# Redesigning a Minibinder Against Acyl Carrier Protein

The target is acyl carrier protein from Rhizosoleniaceae.

Target sequence: MSLILQEVQEILSYQFSLKKTEIQPETKFELELGADSRDLLELMAAFEITFDIEIEYEDVVHIITVQDAIDYIEKKKIARDDLYKNLG

Starting binder: QDAFDAFEAAVNAPGADRESLLEGLWDMRDETVRAAAEHRDDEGEREVDRAFFRVLKKWRRHRRSDNVSPFVDDAREAERAFRRILAEVRRR

Predicted starting complex, target first:
Amino acid sequence: MSLILQEVQEILSYQFSLKKTEIQPETKFELELGADSRDLLELMAAFEITFDIEIEYEDVVHIITVQDAIDYIEKKKIARDDLYKNLG
Amino acid sequence: QDAFDAFEAAVNAPGADRESLLEGLWDMRDETVRAAAEHRDDEGEREVDRAFFRVLKKWRRHRRSDNVSPFVDDAREAERAFRRILAEVRRR
């Protein structure tokens, strides 16, 4: 289990009062957890702080499942790390 | 409209706090998004939530800070955007 999945599970467990075992990569935020648009914005803001990345609002509409969030977070962390390696 | 009056009262009150201002911002956002959705203004809905998300991110980055001034500046810019969208929706 990746560290990103563990952190996402902790955040979701707290916000939706769920056990971590109820949160799987296939879990859908809106259809299965009942997240509304307010919940989604709050989640994305929490992910931004937790993973030290920048999340754009336009990208949120593509994040449907927990795995989508993990993939997005990984992409943003890699891009951030690559930027740091290329700075002179 | 009541959400906007409440926000102005909160932001002008002595000892305005970060949580009260954030609740006011959520209320203004909800009112404006609802109005835009009723008029099928998809661009308006996106503009409202884009502005709100920028402020929400700053609020979370600074929640341990005593300085509310940068948050207030961003919230007022979001408020102006919400008022503009709401006025356009209502002119129809």

Every structure here, and every verdict on binding, comes from computation and not from the lab.

## D30F and K57M

Each variant is built on the template, the best design so far, which is replaced only when a variant is predicted to improve on it. What happens to the starting design when Asp30 in helix 2 becomes Phe and Lys57 in helix 3 becomes Met?

The pair is predicted to be severely damaging, and the model no longer settles on a reliable binding arrangement. In the template, Lys57 forms salt bridges with the target's Glu48 and Glu54, and its side chain hydrogen-bonds to the backbone of Ile55. Methionine has no charge to offer those acids, a likely part of the problem. Asp30 only grazes the target's Arg38, and the two effects can't be separated.

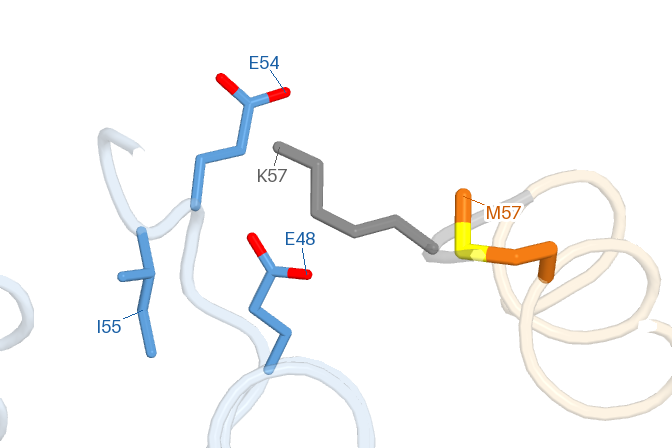
K57M, with the old side chain in gray, the new one in orange and the target's Glu48, Glu54 and Ile55 in blue. The close-ups each come from a single predicted structure, whose polar contacts are dashed; the text counts only contacts that most of the models share.

## F53L, L56V and R61H

Can three helix 3 positions change together, with Phe53 becoming Leu, Leu56 becoming Val and Arg61 becoming His?

This variant is predicted to destabilize the complex strongly, again leaving no trustworthy pose. Phe53 had covered the target's Leu41, Met44, Ala45, Ile55 and Tyr57, while Leu56 sat against Leu41, Glu42 and Ala45. Arg61 held a salt bridge with Glu48. Two smaller hydrophobic side chains and a weaker positive charge may together give up too much, though no single substitution can be blamed.

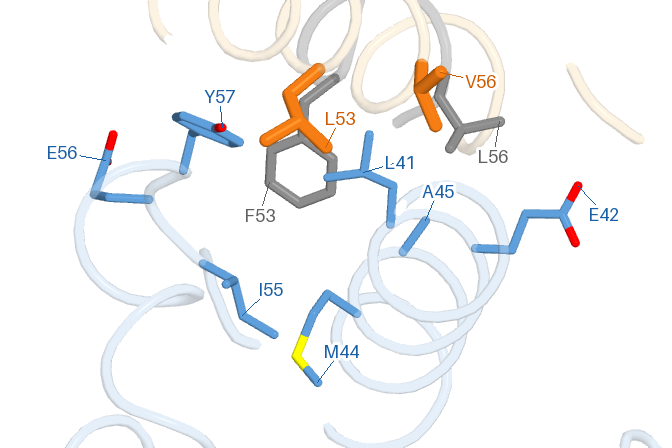
F53L and L56V laid onto the earlier pose, near the target's Leu41, Met44, Ala45 and Tyr57.

## R61W

What if Arg61, in helix 3, is replaced by Trp and nothing else changes?

The modelled interface deteriorates sharply, with no dependable placement of the binder. Here the effect belongs to one substitution. Arg61 pairs with the target's Glu48 in the template, and tryptophan, though large, carries no charge to replace that salt bridge. Its loss is the likeliest reason visible in the contacts.

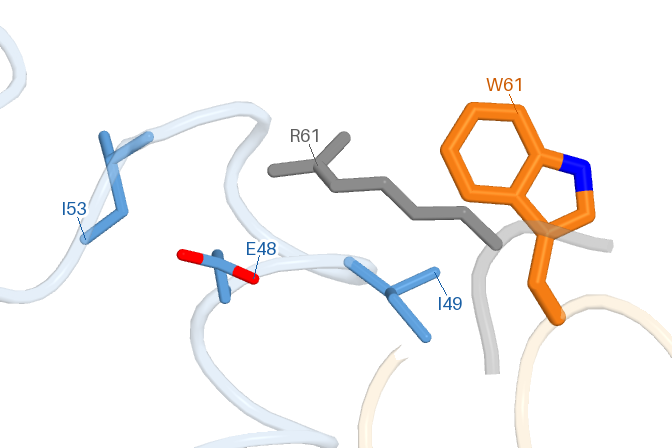
R61W beside the target's Glu48, Ile49 and Ile53.

## R60K and R61L

How does the same template respond when neighbouring Arg60 and Arg61 in helix 3 become Lys and Leu?

The double substitution is predicted to be highly damaging, and the pose is lost once more. Arg60 rests against the target's Ala45, and lysine at least keeps its positive charge. Leucine at 61 cannot keep the salt bridge with the target's Glu48, which may matter more, but the pair was not split.

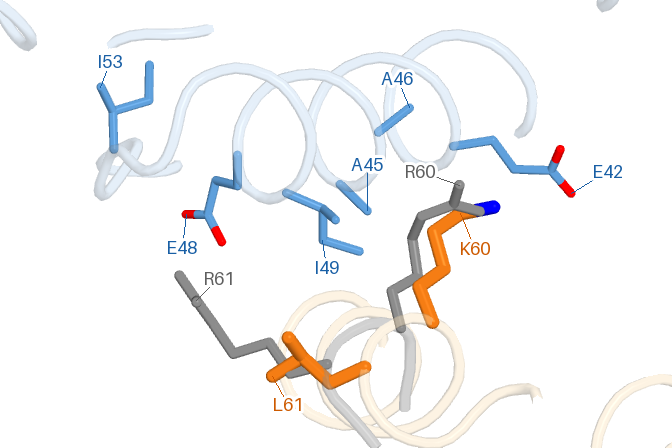
R60K and R61L near the target's Ala45, Ala46, Glu48 and Ile49.

## R64F

Arg64 lies in the loop after helix 3. What does a swap to Phe do there?

It is predicted to be tolerated, with essentially no change. Neither the arginine nor the phenylalanine makes steady contact with the target in this pose, which probably explains the indifference. Lys57 does lose its salt bridge with the target's Glu54, without a visible penalty. With no gain, the starting design remains the template.

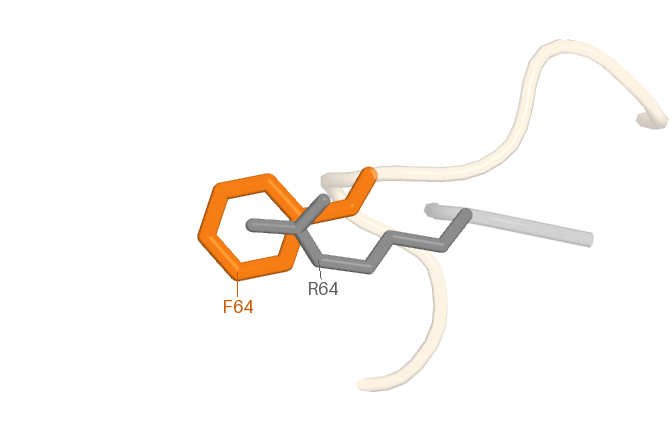
R64F, where no target residue lies close enough to be drawn.

## A6R and R60W

What follows when Ala6 in helix 1 becomes Arg and Arg60 in helix 3 becomes Trp?

The modelled interface improves, and both substitutions carry forward into a new template. The binder also shifts on the target. Trp60 now nestles among the target's Ile11, Tyr14, Ala46 and Ile49 and hydrogen-bonds to Thr50, where Arg60 had met only Ala45. A broad aromatic side chain plausibly suits this largely nonpolar patch. Arg6 touches nothing on the target, but its contribution was not tested separately.

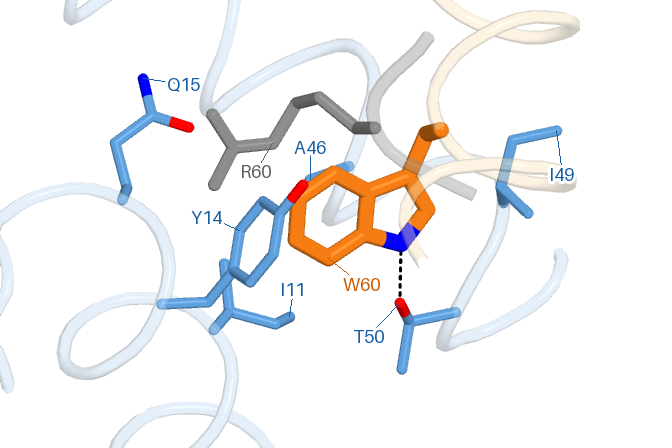
R60W, with the old binder laid onto the new pose, near the target's Ile11, Tyr14, Ile49 and Thr50.

## R18I, L22M and F53E

Can this template take Ile for Arg18 and Met for Leu22, both in helix 2, along with Glu for Phe53 in helix 3?

The combination is predicted to be damaging. Phe53 had packed against the target's Leu41, Met44, Ala45 and Glu48; glutamate instead brings a negative charge close to Glu48, where repulsion is a reasonable suspect. Arg18 also gives up a hydrogen bond to the target's Tyr14. Position 22 barely meets Glu42 either way, so it offers little explanation.

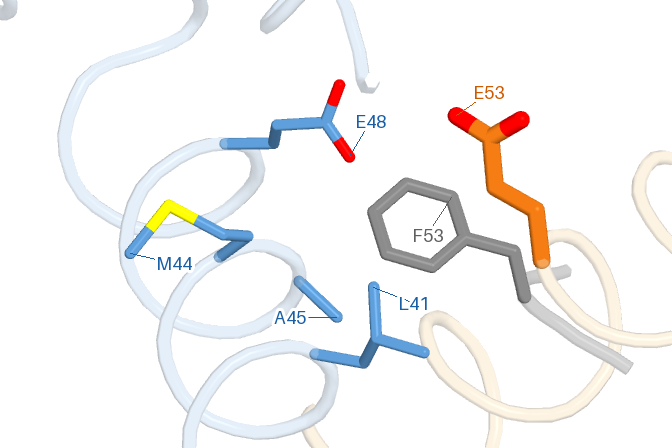
F53E near the target's Leu41, Met44, Ala45 and Glu48.

## F53M, K57Q and R61H

What about gentler swaps in helix 3, with Met for Phe53, Gln for Lys57 and His for Arg61?

The modelled interface deteriorates. Met53 keeps the target's Met44 and Ala45 but loses Leu41 and Glu48. Gln57 trades a salt bridge with Glu48 for a hydrogen bond and no longer packs against Ile49, while His61 only brushes that isoleucine. Losing a full charge opposite Glu48 probably hurts, but the three changes share the blame.

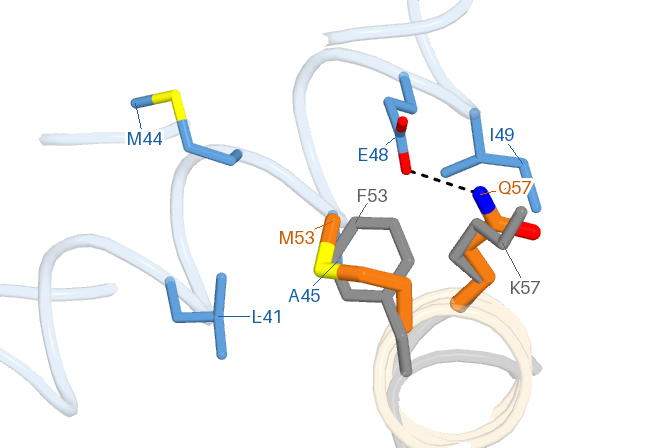
F53M and K57Q near the target's Leu41, Met44, Ala45 and Glu48.

## R64D

Position 64, in the loop after helix 3, returns in the shifted pose. What if its Arg becomes Asp?

This single substitution is predicted to destabilize the complex. In the current template Arg64 forms a salt bridge with the target's Glu10. Aspartate reverses the charge, so attraction would give way to repulsion if the two came close; in the model it merely grazes Tyr14. The neighbouring Arg63 also loses its backbone hydrogen bond to Tyr14.

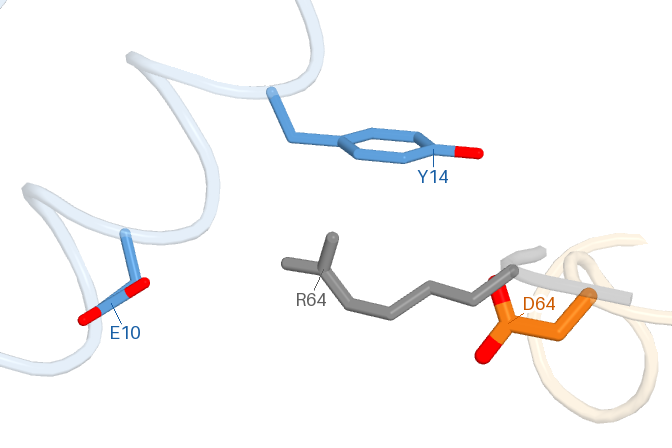
R64D near the target's Glu10 and Tyr14.

## D27Y, D30W and R61V

Will larger side chains work in helix 2, with Tyr for Asp27 and Trp for Asp30, when Val also replaces Arg61 in helix 3?

The set is predicted to be damaging. Both aspartates form salt bridges with the target's Arg38 in the template, and neither aromatic replacement holds steady contact. Removing two negative charges that face an arginine is a plausible cause, even though the binder's Glu19 picks up a salt bridge with it. Val61 still packs against Ile49, as Arg61 did.

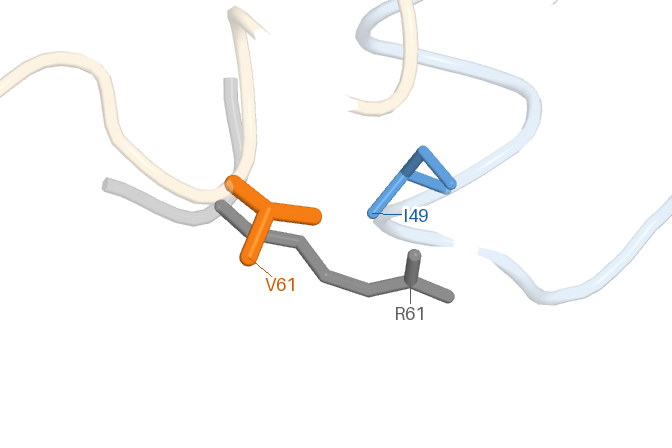
R61V beside the target's Ile49.

## F53V

What does trimming Phe53 in helix 3 to Val do on its own?

It is predicted to be advantageous, and Val53 joins the template. The gain is not obvious from position 53 itself: valine keeps the target's Leu41 and Ala45 but drops Met44 and Glu48. Elsewhere, Asp49 now packs against Tyr57 and Leu56 against Ala45, while Trp60 loses its hydrogen bond to Thr50. A smaller side chain may let its neighbours settle better, but the contacts don't prove it.

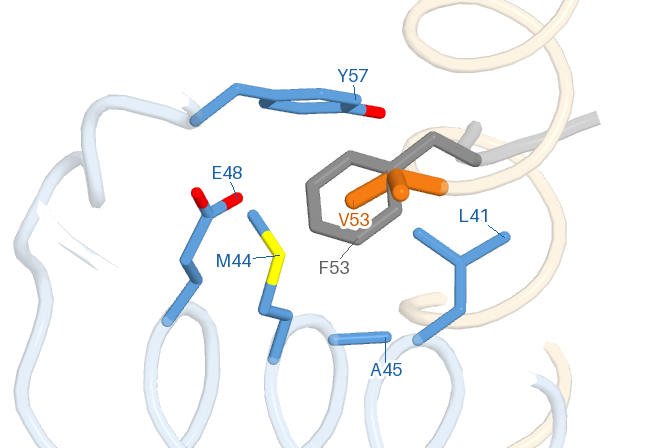
F53V near the target's Leu41, Met44, Ala45 and Glu48.

## E23D and D49S

How much do two small polar changes matter, Asp for Glu23 in helix 2 and Ser for Asp49 in helix 3?

Together they are predicted to be very damaging. Glu23 makes a salt bridge with the target's Arg38; aspartate has the same charge on a shorter side chain and barely reaches it. Asp49 had packed against Tyr57 and hydrogen-bonded to it through its own backbone, and Ser49 keeps neither contact. Which loss weighs more is unresolved.

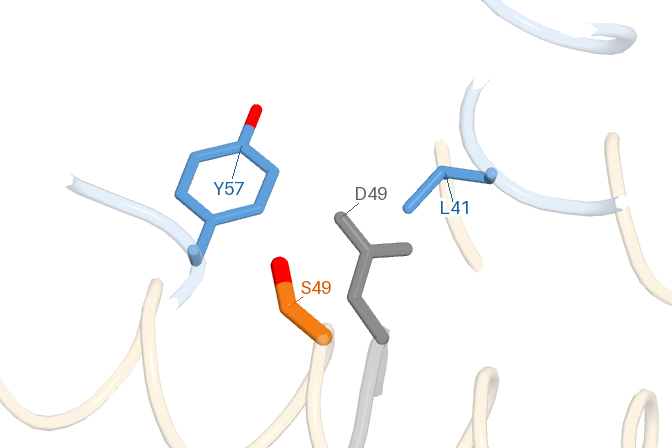
D49S near the target's Leu41 and Tyr57.

## V53L, W60R and D73A

What if Val53 becomes Leu and Trp60 goes back to Arg, both in helix 3, while Asp73 in helix 4 becomes Ala?

The modelled interface deteriorates badly, and the binder shifts again. Arg60 reaches the target's Ala45 and Ile49 but not Ile11, Tyr14 or Ala46, all of which Trp60 had covered. Leu53 makes only glancing contacts. Losing the aromatic surface is a plausible contributor, but the changes came together. Position 73 has no steady target contact before or after.

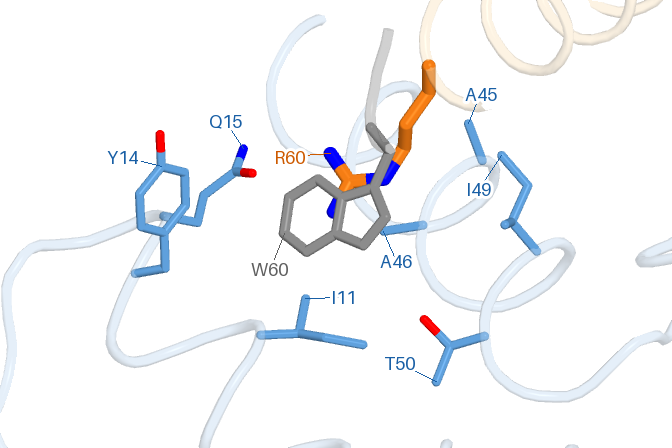
W60R near the target's Ile11, Tyr14, Ala46 and Ile49.

## L22F, R61Y and F71L

Where does the design go with Phe for Leu22 in helix 2, Tyr for Arg61 in helix 3 and Leu for Phe71 in helix 4?

This variant is predicted to stabilize the complex, and all three substitutions enter the template. Phe22 now packs against the target's Glu42, which Leu22 had hardly met; its larger side chain may account for the added contact. Tyr61 gives up Arg61's packing on Ile49, and position 71 stays clear of the target. The gain cannot be assigned to any one change.

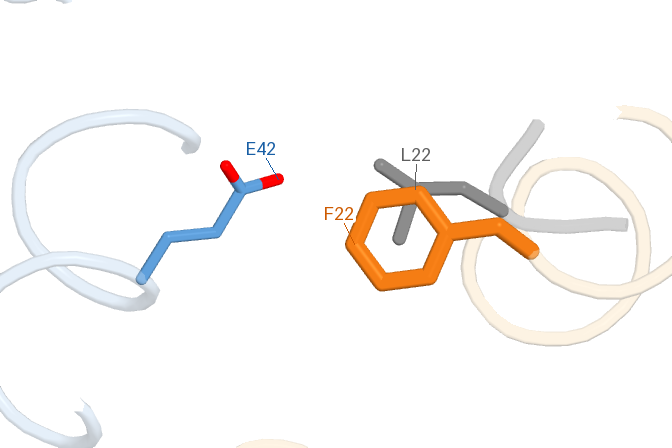
L22F beside the target's Glu42.

## V53I, L56Y and R63G

Can helix 3 accept Ile for Val53 and Tyr for Leu56 while the following loop takes Gly for Arg63?

The trio is predicted to be extremely damaging. Ile53 actually adds the target's Met44 to its contacts, so lost packing there is not the answer. Tyr56 no longer packs on Leu41, and Gly63 loses both its packing on Tyr14 and its backbone hydrogen bond to it. Glycine's lack of a side chain explains the missing packing, but not how the damage divides.

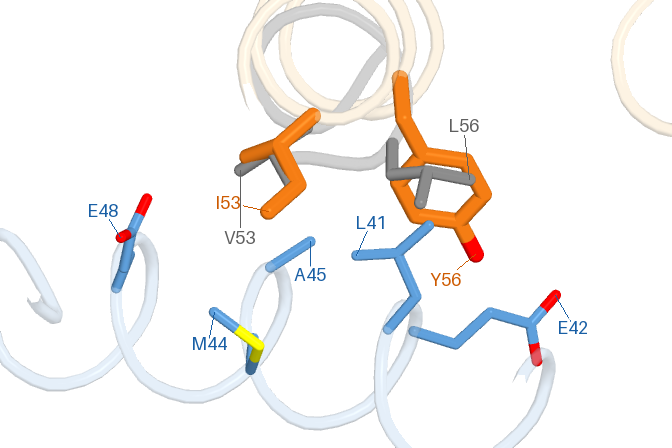
V53I and L56Y near the target's Leu41, Glu42, Met44 and Ala45.

## R40G, E77R and R80A

What if the changes are Gly for Arg40 in a loop, and Arg for Glu77 and Ala for Arg80 in helix 4?

They are predicted to be tolerated, leaving the outcome about where it was. None of these positions steadily contacts the target, either before or after, so even a reversed charge at 77 has little at the interface to disturb. The template does not change.

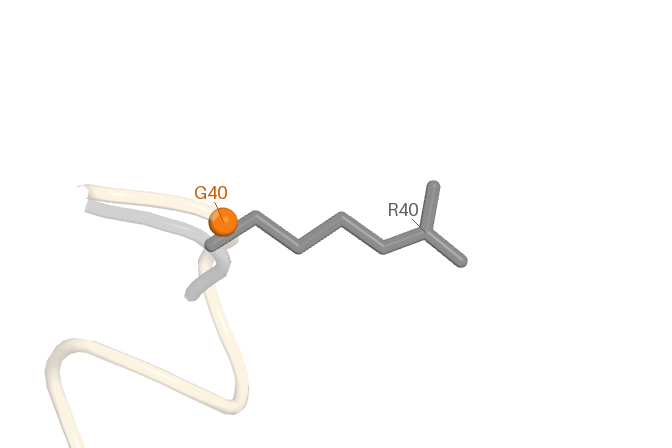
R40G, where no target residue lies close enough to be drawn.

## L56A

What does Leu56 in helix 3 contribute, if it alone is cut back to Ala?

The substitution is predicted to destabilize the complex severely. Leu56 packs against the target's Leu41, Glu42 and Ala45; Ala56 only skims Ala45. The much smaller side chain probably leaves a gap in the nonpolar contact. Losses spread to helix 2, where Trp26 lets go of Glu42 and Asp30 loses its salt bridge with Arg38.

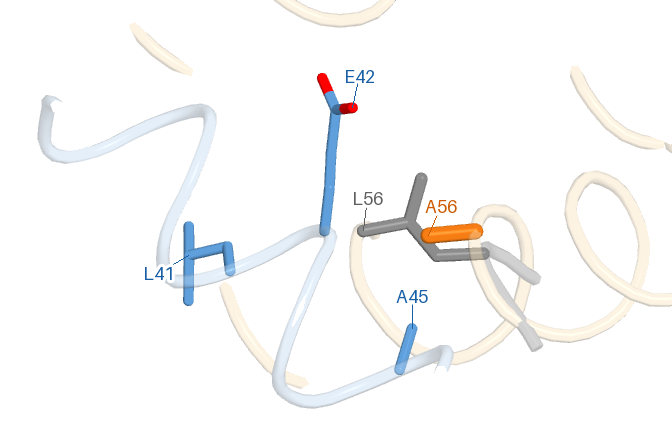
L56A near the target's Leu41, Glu42 and Ala45.

## F22L, E23D and D49S

How does the template fare with Leu restored for Phe22 and Asp for Glu23 in helix 2, plus Ser for Asp49 in helix 3?

The modelled interface deteriorates greatly. Leu22 barely meets the target's Glu42, and Asp23 loses the salt bridge with Arg38, consistent with its shorter reach. Asp49 was already making only light contact with Leu41 and Tyr57, so its direct contacts explain little. Val53 also loses Leu41 and Ala45, while Trp60 gains a hydrogen bond to Thr50 that does not rescue the result.

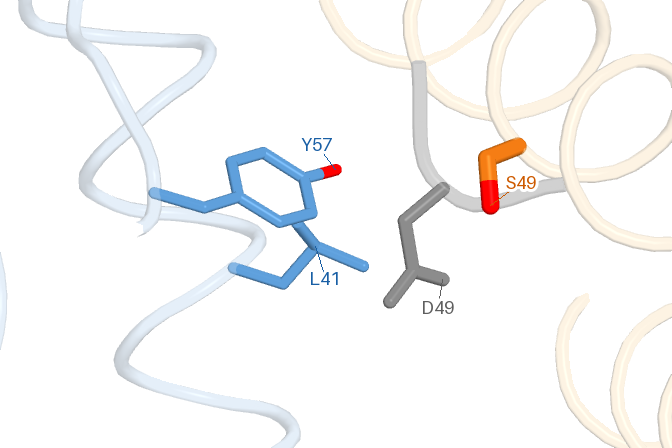
D49S near the target's Leu41 and Tyr57.

## F22L, E23D and D73A

And if the same two helix 2 substitutions, Leu for Phe22 and Asp for Glu23, come with Ala for Asp73 in helix 4 instead?

This variant is predicted to be damaging, though less drastically than the previous one. Phe22's packing on the target's Glu42 fades, and Glu23's salt bridge with Arg38 disappears. Position 73 makes no steady contact in either form, so the helix 2 losses are the likelier cause, without being separable from each other.

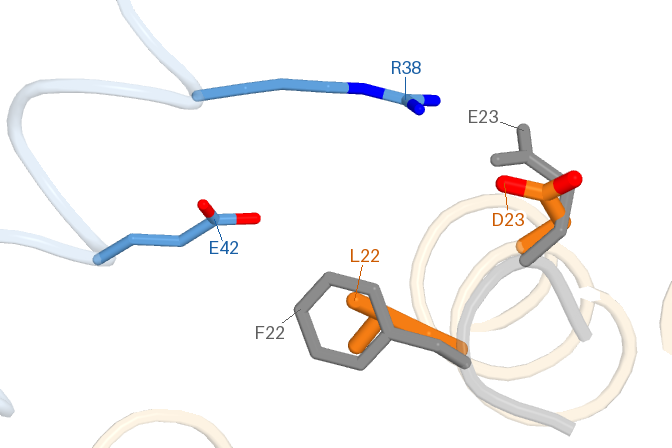
F22L and E23D near the target's Arg38 and Glu42.

## The final design

The best design is the template set by L22F, R61Y and F71L, which also carries A6R, R60W and F53V. Its predicted improvement over the starting binder is large, and its modelled interface is confident.

Final binder: QDAFDRFEAAVNAPGADRESLFEGLWDMRDETVRAAAEHRDDEGEREVDRAFVRVLKKWWYHRRSDNVSPLVDDAREAERAFRRILAEVRRR

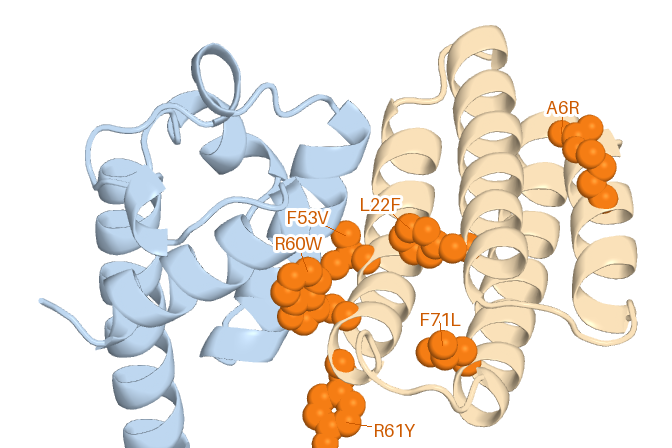
The whole final complex, with the target in pale blue, the binder in pale orange and the side chains that differ from the start as orange spheres.

## What this target wants from a binder

The predictions favor a nonpolar center built from helix 3. Leu56 is the clearest requirement: alanine alone is severely damaging there, and the valine and tyrosine variants, though bundled with other changes, also fare badly. At 53, valine is the one replacement shown to help by itself. Glutamate, methionine, leucine and isoleucine all appear in losing combinations, so their own effects remain uncertain. At 60, the predictions favor tryptophan against the target's Ile11, Tyr14, Ala46 and Ile49, although it arrived with A6R.

Around that center, charge should complement the target. Acidic side chains in helix 2, especially Glu23 and Asp30, suit Arg38, and shortening Glu23 to aspartate appears only in losing variants. Basic side chains suit the target's acids: Lys57 and Arg50 face Glu48, and Arg64 faces Glu10. An acid at 64 is best avoided, as R64D shows alone. Phe22 beside Glu42 looks favorable, but its benefit was never isolated.

Context matters too. Replacing Arg61 with tryptophan is severely damaging in the starting pose, yet tyrosine at 61 belongs to a winning combination after the binder shifts. Positions 40, 77 and 80, away from the interface, appear free to vary, at least in the one combination modelled.